Biochemist: The target is a phage tail termination protein from Enterobacteriaceae: MTPSMYERVRNMFVSAGLTDGRVVQLNFFEDTKKATDAFMVFRPNNGVGLPNSESGEHYVLVDVIGQKDKRGATATAAQAILNYIEANPLVDKCVGQIQSVGFLPPPMLTEEGRPVYRLQFSCLYGE

The starting binder is a nanobody, numbered sequentially along its chain: QVQLQESGGGLVQPGGSLRLSCAASGTDISVSVMGWYRQAPGKERELVASILGPDYTYYAESVEGRFTISRDNVKNTLYLQMNSLKPEDTAMYYCRDGPTESWGQGTQVTVSS

Folding the sequences together gives this model.
Amino acid sequence: MTPSMYERVRNMFVSAGLTDGRVVQLNFFEDTKKATDAFMVFRPNNGVGLPNSESGEHYVLVDVIGQKDKRGATATAAQAILNYIEANPLVDKCVGQIQSVGFLPPPMLTEEGRPVYRLQFSCLYGE
Amino acid sequence: QVQLQESGGGLVQPGGSLRLSCAASGTDISVSVMGWYRQAPGKERELVASILGPDYTYYAESVEGRFTISRDNVKNTLYLQMNSLKPEDTAMYYCRDGPTESWGQGTQVTVSS
Repeated sequence: MTPSMYERVRNMFVSAGLTDGRVVQLNFFEDTKKATDAFMVFRPNNGVGLPNSESGEHYVLVDVIGQKDKRGATATAAQAILNYIEANPLVDKCVGQIQSVGFLPPPMLTEEGRPVYRLQFSCLYGE
Repeated sequence: QVQLQESGGGLVQPGGSLRLSCAASGTDISVSVMGWYRQAPGKERELVASILGPDYTYYAESVEGRFTISRDNVKNTLYLQMNSLKPEDTAMYYCRDGPTESWGQGTQVTVSS
């Protein structure tokens, strides 16, 4: 089974070291309830692709989630990831050409008060 | 081609300090995840610290508060300032560039009376 694009992006981020120090999750955020934990959650954001084909343009959401009251540090981490992707769009052949969609978004909060920066990437794969 | 060259290792007494350097060419460290790893005899190589930006750093629990990772983007050089060194910090220290998965040759740090 070929992994979905958000799983391939997760693998790319892990291999590059972008997730160092964060709990990595797929699809769902699950708070560990440990105050010192920070997270990175990879989610699908179904893009416009050909029907029944994995090739084309795929969208992936990456939630950068910080410790409670660490909005500034979390924003800095999210911006650093955006800068990395801009400079390294072709690092992983299984992802294809990756680029950010938009600029650093405004933060959200989890129920527990953790800052969340939801990053969106487009991945052009197979062409 | 990426090349990473570590320097700054040596013999130091417990409680002492060293600063390791990793000169990089063929990659722009300002937009990389750069890391310091270490390997003691008979052990697996372990991540000590990594940096993507000034406020985006990671430290292993065993070194937090004592080691500081930094980089000089003009010199394209990664640093590890190691303070309050302990005998258990003795290891070969390696620099890694995440995007290319490239390694340096290592520099030995020995903490001994």

Structural biologist: All the structures and binding outcomes here are computed, and none has been measured.

Biochemist: The binder's Gly98, in CDR3, grazes the target's Ser15 and Ala16. Before I order Gly98Val, does it hurt binding?

Structural biologist: Yes, predicted binding suffers badly, and the variant finds no reliable placement on the target. Glycine has only a hydrogen for a side chain, so a branched valine may not fit.

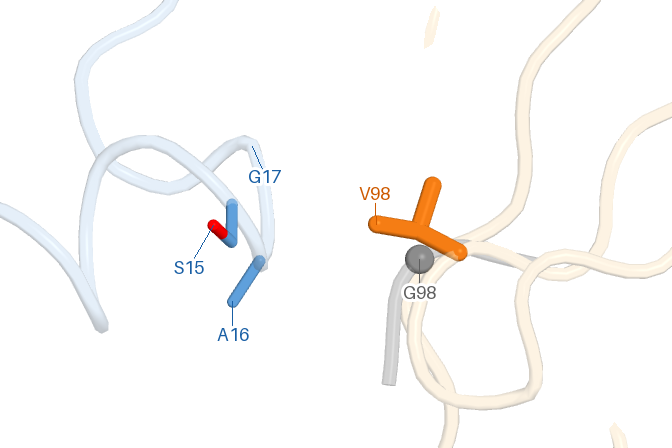
Gly98Val near target Ser15, Ala16 and Gly17, with the old side chain gray, the new one orange and target residues blue. Dashes in these pictures mark polar contacts in a single prediction; a bond that most other predictions lack is treated as absent in the text.

Biochemist: Assume Gly98Phe puts an aromatic ring at that same lightly touching position. Is binding predicted to drop?

Structural biologist: Yes, steeply, with no convincing docked arrangement. A ring probably needs more room than this spot offers.

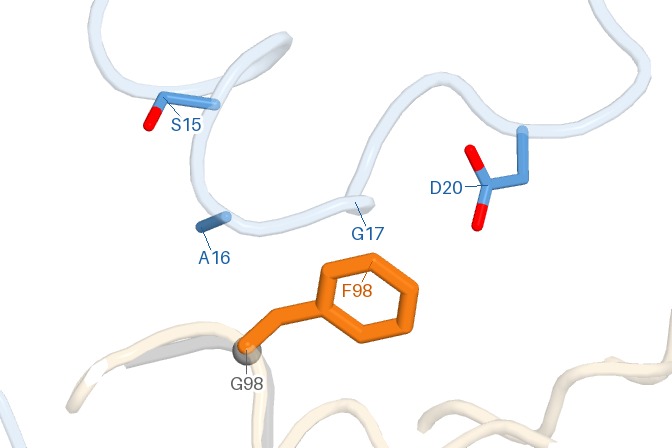
Gly98Phe overlaid on the earlier pose, with target Ser15, Ala16, Gly17 and Asp20.

Biochemist: Arg96, also in the binder's CDR3, hydrogen-bonds to the backbone of target Ser15. Might Arg96Tyr bind more poorly?

Structural biologist: Yes, much poorer binding is expected, and the complex becomes uncertain. Arginine's long, flexible side chain can reach a backbone carbonyl, which a stiffer tyrosine may be unable to do.

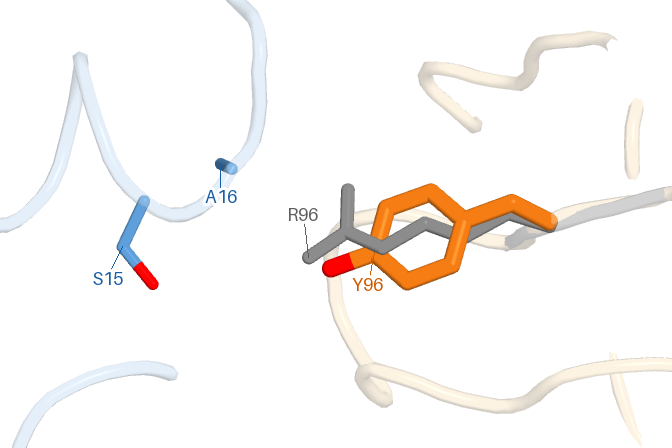
Arg96Tyr overlaid on the earlier pose, with target Ser15 and Ala16.

Biochemist: In CDR2, Tyr56 hydrogen-bonds to the target's Leu18 backbone and rests against Ala77. Tell me whether Tyr56Arg improves affinity.

Structural biologist: No, predicted affinity drops sharply, leaving no trustworthy binding mode. A positive charge may be unwelcome beside the small, uncharged residues of that target helix and the nearby Arg22.

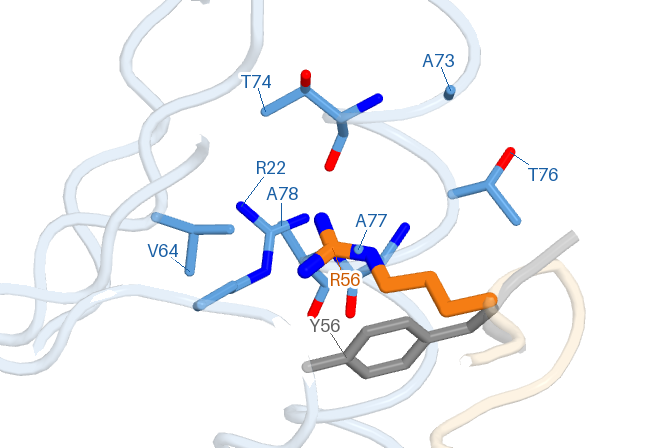
Tyr56Arg overlaid on the earlier pose, with target residues including Arg22, Thr76 and Ala77.

Biochemist: Back to Gly98, at the edge of target Ser15 and Ala16. How does Gly98Pro affect the favourability of binding?

Structural biologist: It goes far down in the prediction, and the binder has no settled position. Proline restricts the backbone, so the loop may need glycine's freedom as well as its small size.

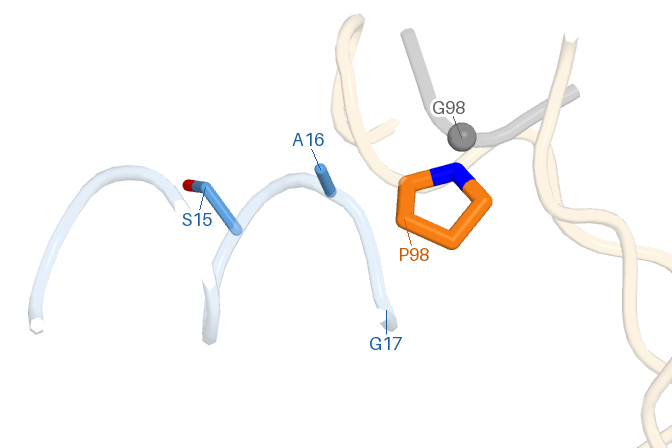
Gly98Pro with target Ser15, Ala16 and Gly17.

Biochemist: The binder's Tyr58, in CDR2, lies against target Asp20 and Gly21. Does Tyr58Gln improve binding?

Structural biologist: No, it makes predicted binding much worse, with no dependable complex. A flat ring can cover the backbone exposed at a glycine, and a flexible glutamine probably cannot replace that surface.

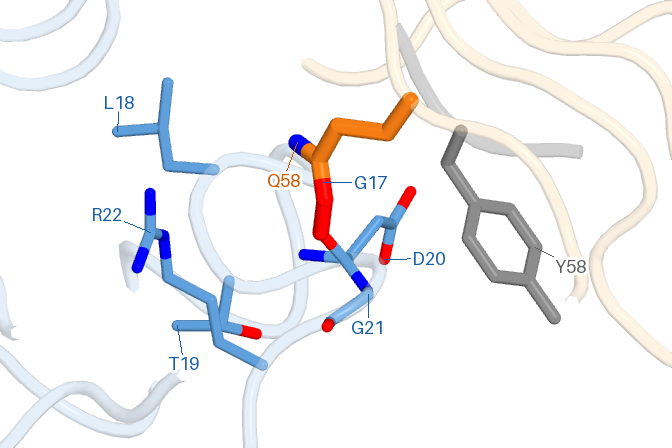
Tyr58Gln with the target loop from Gly17 to Arg22.

Biochemist: Leu52 in CDR2 nestles among the target's Leu18, Ala80, Ile81 and Tyr84. Would ordering Leu52Phe cost me binding?

Structural biologist: Yes, heavily, according to the prediction, which yields no credible docking. Phenylalanine suits the hydrophobic character of the patch but is likely too bulky.

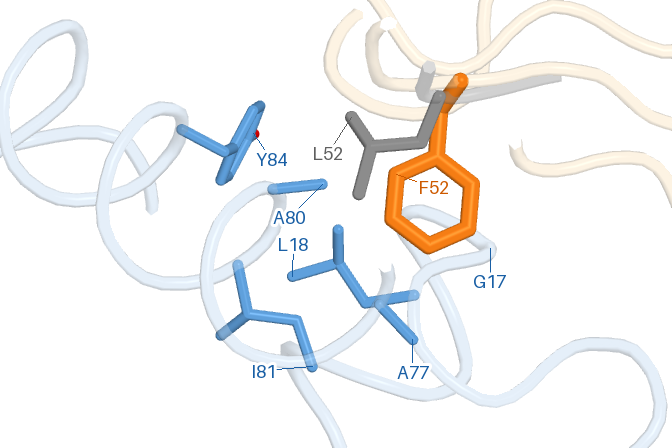
Leu52Phe with target residues including Leu18, Ala80, Ile81 and Tyr84.

Biochemist: Asp55 in CDR2 only brushes target Thr76. Suppose we introduce Asp55Tyr. Is binding predicted to drop?

Structural biologist: Yes, a long way, and the placement becomes unreliable. Such a faint contact doesn't explain that; aspartate may help shape the loop.

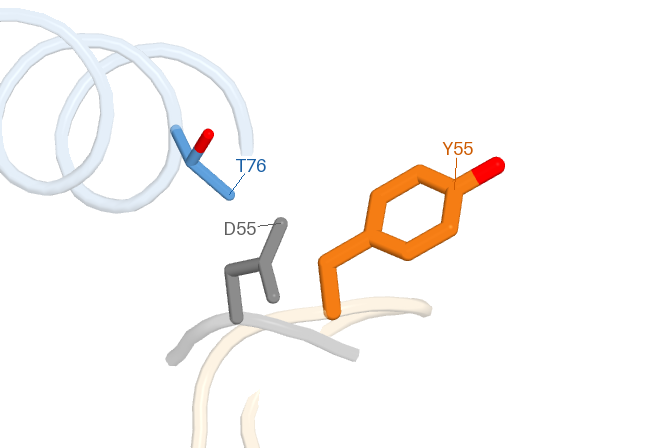
Asp55Tyr with target Thr76.

Biochemist: Might Gly98Tyr, bringing a ring and a hydroxyl to where glycine skims target Ser15 and Ala16, bind more poorly?

Structural biologist: Yes, far poorer binding is expected, without a well-defined complex. The hydroxyl apparently does nothing to offset the bulk. The starting sequence remains the best design so far.

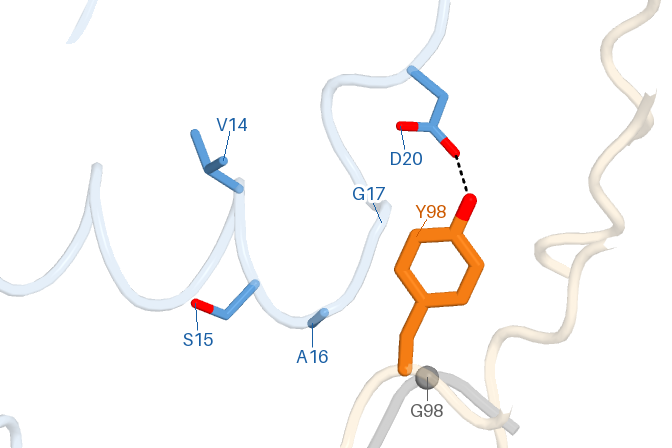
Gly98Tyr with target Val14 to Gly17 and Asp20.

Biochemist: Return to Leu52 and its target neighbours Leu18, Ala80, Ile81 and Tyr84. Does Leu52Ile raise affinity?

Structural biologist: Yes, predicted affinity improves, and the swap is carried forward. Ile52 keeps Leu18 and Ala80 but leaves Ile81 and Tyr84. Elsewhere, the binder's Val33 gains target Ala16 and its Tyr56 gains Thr76 and Ala80, while its Val31 loses Ala87. Branching closer to the backbone may let the surrounding residues settle better against the target.

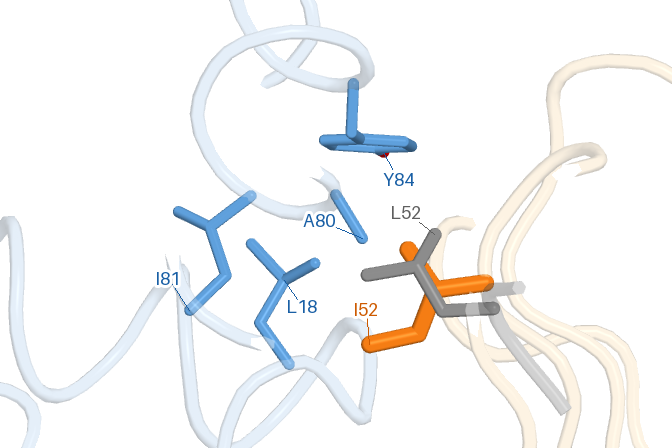
Leu52Ile with target Leu18, Ala80, Ile81 and Tyr84.

Biochemist: Ser50 in CDR2 touches target Asp20 and hydrogen-bonds to it. What does Ser50Tyr do to the favourability of binding?

Structural biologist: It falls greatly in the prediction, and no clear binding mode emerges. Tyrosine retains a hydroxyl but holds it much farther out, probably overshooting the aspartate and crowding the interface.

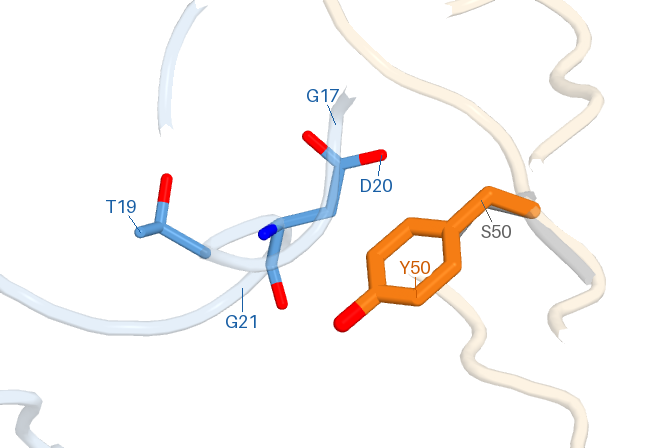
Ser50Tyr overlaid on the earlier pose, with target Gly17, Thr19, Asp20 and Gly21.

Biochemist: Glu101 in CDR3 hydrogen-bonds to target Ser15. Does Glu101Gly improve binding?

Structural biologist: Yes, it is predicted to, making Leu52Ile/Glu101Gly the best design so far. Gly101 has no lasting contact with the target, so contacts don't explain the gain. Perhaps the loop benefits from added flexibility or from shedding a negative charge.

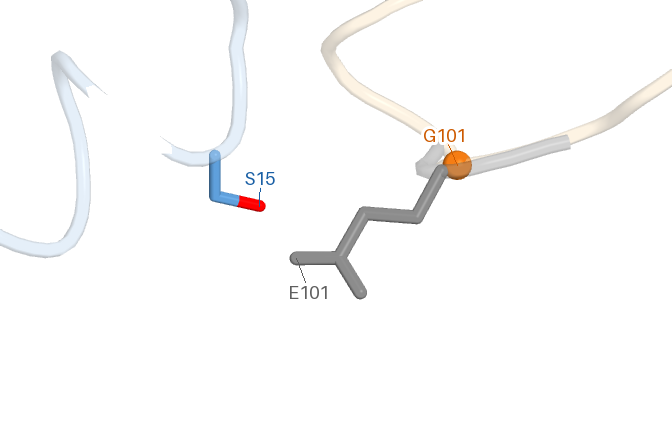
Glu101Gly with target Ser15.

Biochemist: Ser32 in CDR1 makes only glancing contact with target Tyr84. Before Ser32Gly goes on the order sheet, does it hurt binding?

Structural biologist: Yes, predicted binding suffers greatly. Gly32 still grazes Tyr84, so the cause isn't visible in the contacts. Glycine might loosen a loop that needs to hold its shape.

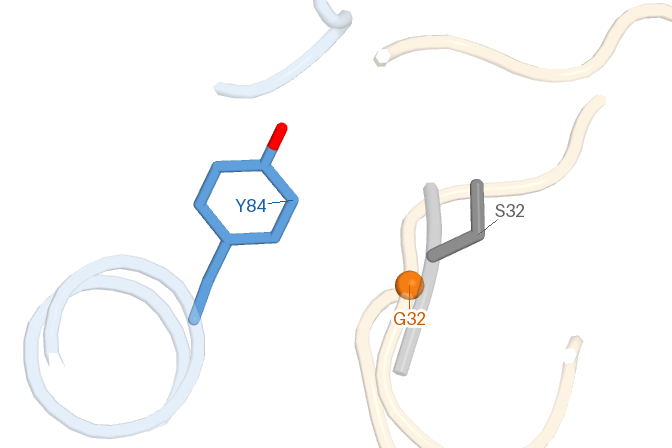
Ser32Gly with target Tyr84.

Biochemist: Assume Ser50Asn replaces the serine that hydrogen-bonds to target Asp20. Is binding predicted to fall?

Structural biologist: Yes, markedly. Yet Asn50 keeps that bond, presses against Asp20 and adds a hydrogen bond to the target's Gly17 backbone. Extra bonds need not pay off: as with tyrosine, the side chain may be too large for the space.

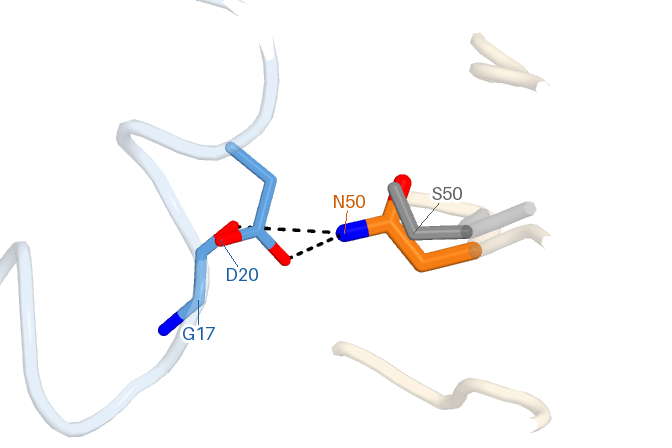
Ser50Asn with target Gly17 and Asp20.

Biochemist: Pro99 in CDR3 leans on target Tyr84. Might the Pro99Lys variant bind more poorly?

Structural biologist: No, it should bind far better, and Leu52Ile/Pro99Lys/Glu101Gly becomes the best design so far. Lys99 lies along target Asn88 and hydrogen-bonds to it. The binder's Tyr56 gains a hydrogen bond to target Arg22 and loses Ala80, while Ile52 draws away from Leu18 and Ala80. A long, positive side chain probably reaches a polar partner that proline cannot, though freeing the backbone may contribute too.

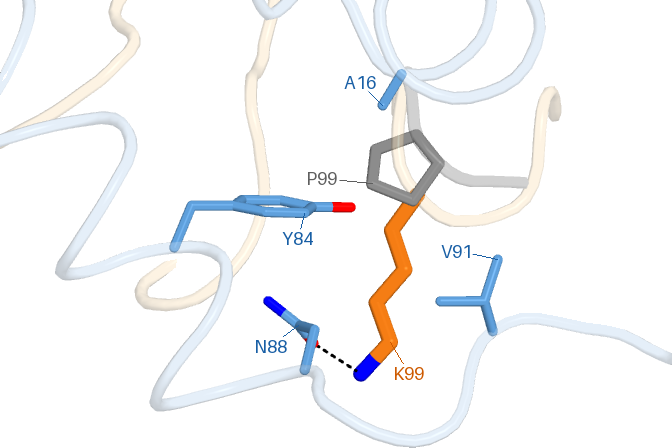
Pro99Lys with target Ala16, Tyr84, Asn88 and Val91.

Biochemist: With Lys99 now touching and hydrogen-bonding to target Asn88, tell me whether Lys99Arg improves affinity.

Structural biologist: No, predicted affinity is about steady, so lysine stays. Arg99 contacts Asn88 without the hydrogen bond, and Ile52 regains target Leu18 and Ala80. That suggests length and charge, or the absence of proline, matter more than that particular bond.

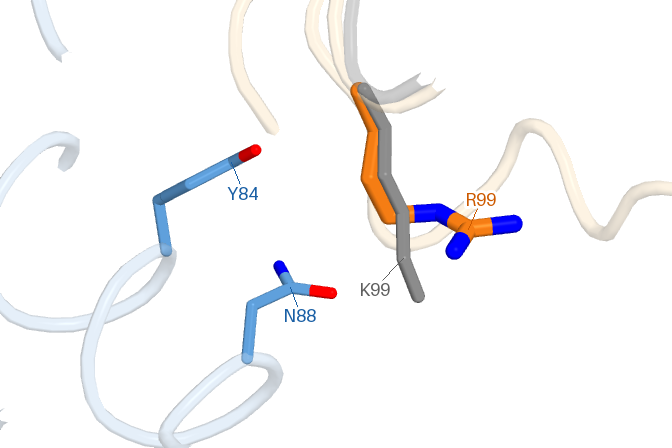
Lys99Arg with target Tyr84 and Asn88.

Biochemist: In this design Gly98 still skims target Ser15 and Ala16. How is the favourability of binding affected by Gly98Asp?

Structural biologist: The computed favourability plunges, and the docking is uncertain. Even a short, charged side chain seems not to fit, and the target's nearby Asp20 could also repel it.

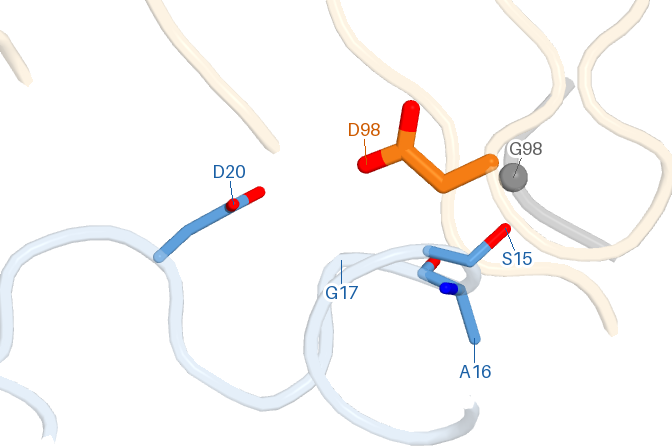
Gly98Asp overlaid on the earlier pose, with target Ser15, Ala16, Gly17 and Asp20.

Biochemist: Does Gly98Leu, a flexible hydrophobic side chain beside those same two target residues, improve binding?

Structural biologist: No, predicted binding is much worse, with no reliable complex. Aliphatic, aromatic, acidic and cyclic replacements all fare alike, which points to a need for glycine's size or backbone geometry.

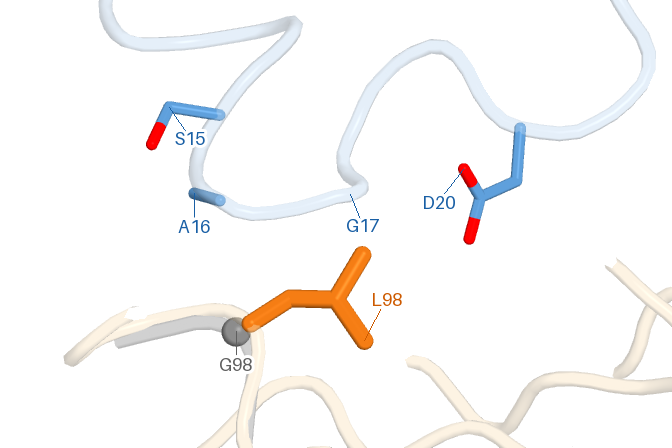
Gly98Leu overlaid on the earlier pose, with target Ser15, Ala16, Gly17 and Asp20.

Biochemist: The binder's Tyr56 now hydrogen-bonds to target Arg22 and sits against Thr76 and Ala77. If I order Tyr56Ser, does binding suffer?

Structural biologist: No, it's predicted to be essentially neutral, and tyrosine is retained. Ser56 only lightly meets Thr76, Ala77 and Ala80. The ring and its hydrogen bond thus seem dispensable in this design, and arginine's earlier trouble more likely comes from its own charge or length.

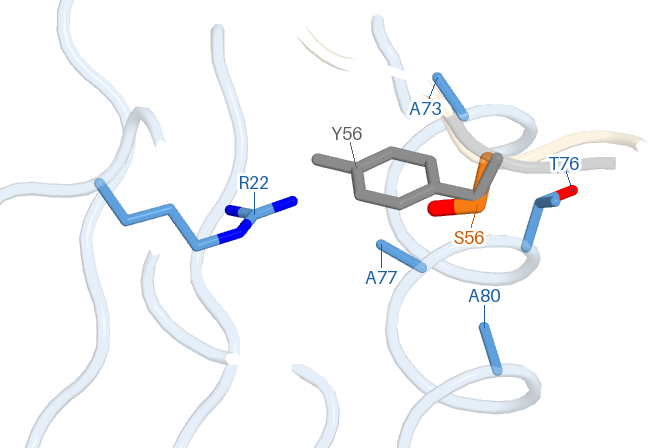
Tyr56Ser with target Arg22, Ala73, Thr76, Ala77 and Ala80.

Biochemist: Which design comes out best overall?

Structural biologist: Leu52Ile/Pro99Lys/Glu101Gly, which has a confidently modelled interface and is predicted to bind far better than the starting nanobody.

Its sequence is: QVQLQESGGGLVQPGGSLRLSCAASGTDISVSVMGWYRQAPGKERELVASIIGPDYTYYAESVEGRFTISRDNVKNTLYLQMNSLKPEDTAMYYCRDGKTGSWGQGTQVTVSS

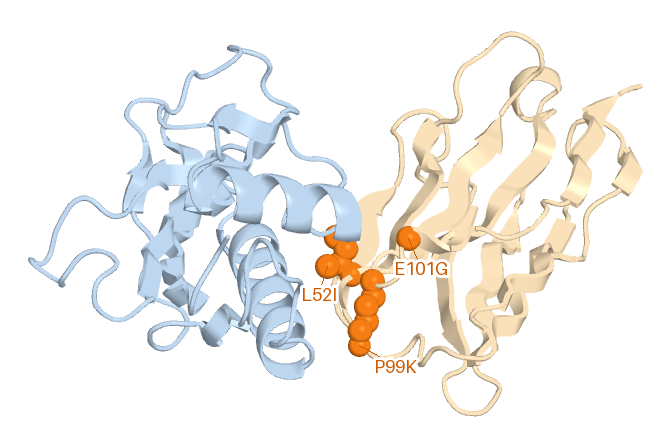
The final complex, with the target pale blue, the binder pale orange and the side chains that differ from the start as orange spheres.

Biochemist: What does this target want from a binder?

Structural biologist: The predictions favor a close fit over the target's stretch from Ser15 to Arg22 and the neighbouring helix running towards Asn88. On the binder, Arg96 supplies a long hydrogen-bond donor for the Ser15 backbone, Ser50 a small one for Asp20, and Tyr58 a flat ring over Asp20 and Gly21. Lysine or arginine at binder position 99 reaches target Asn88.

The binder's Val33 meets target Gly17, Leu18 and Tyr84, its Leu47 meets Asp20, and its Val31 touches Ala87 while bonding through its backbone to Asn88. These aliphatic residues are never swapped, so their preferences remain untested.

Elsewhere on the binder, the predictions favor isoleucine at 52, although its direct contacts fade in the final model, and glycine over glutamate at 101. Position 56 accepts tyrosine or serine. They argue against arginine there, phenylalanine at 52, larger side chains at 50, tyrosine at 96 and glutamine at 58. They also favor keeping Ser32, Asp55 and especially Gly98: a residue that scarcely meets the target is not necessarily free to change.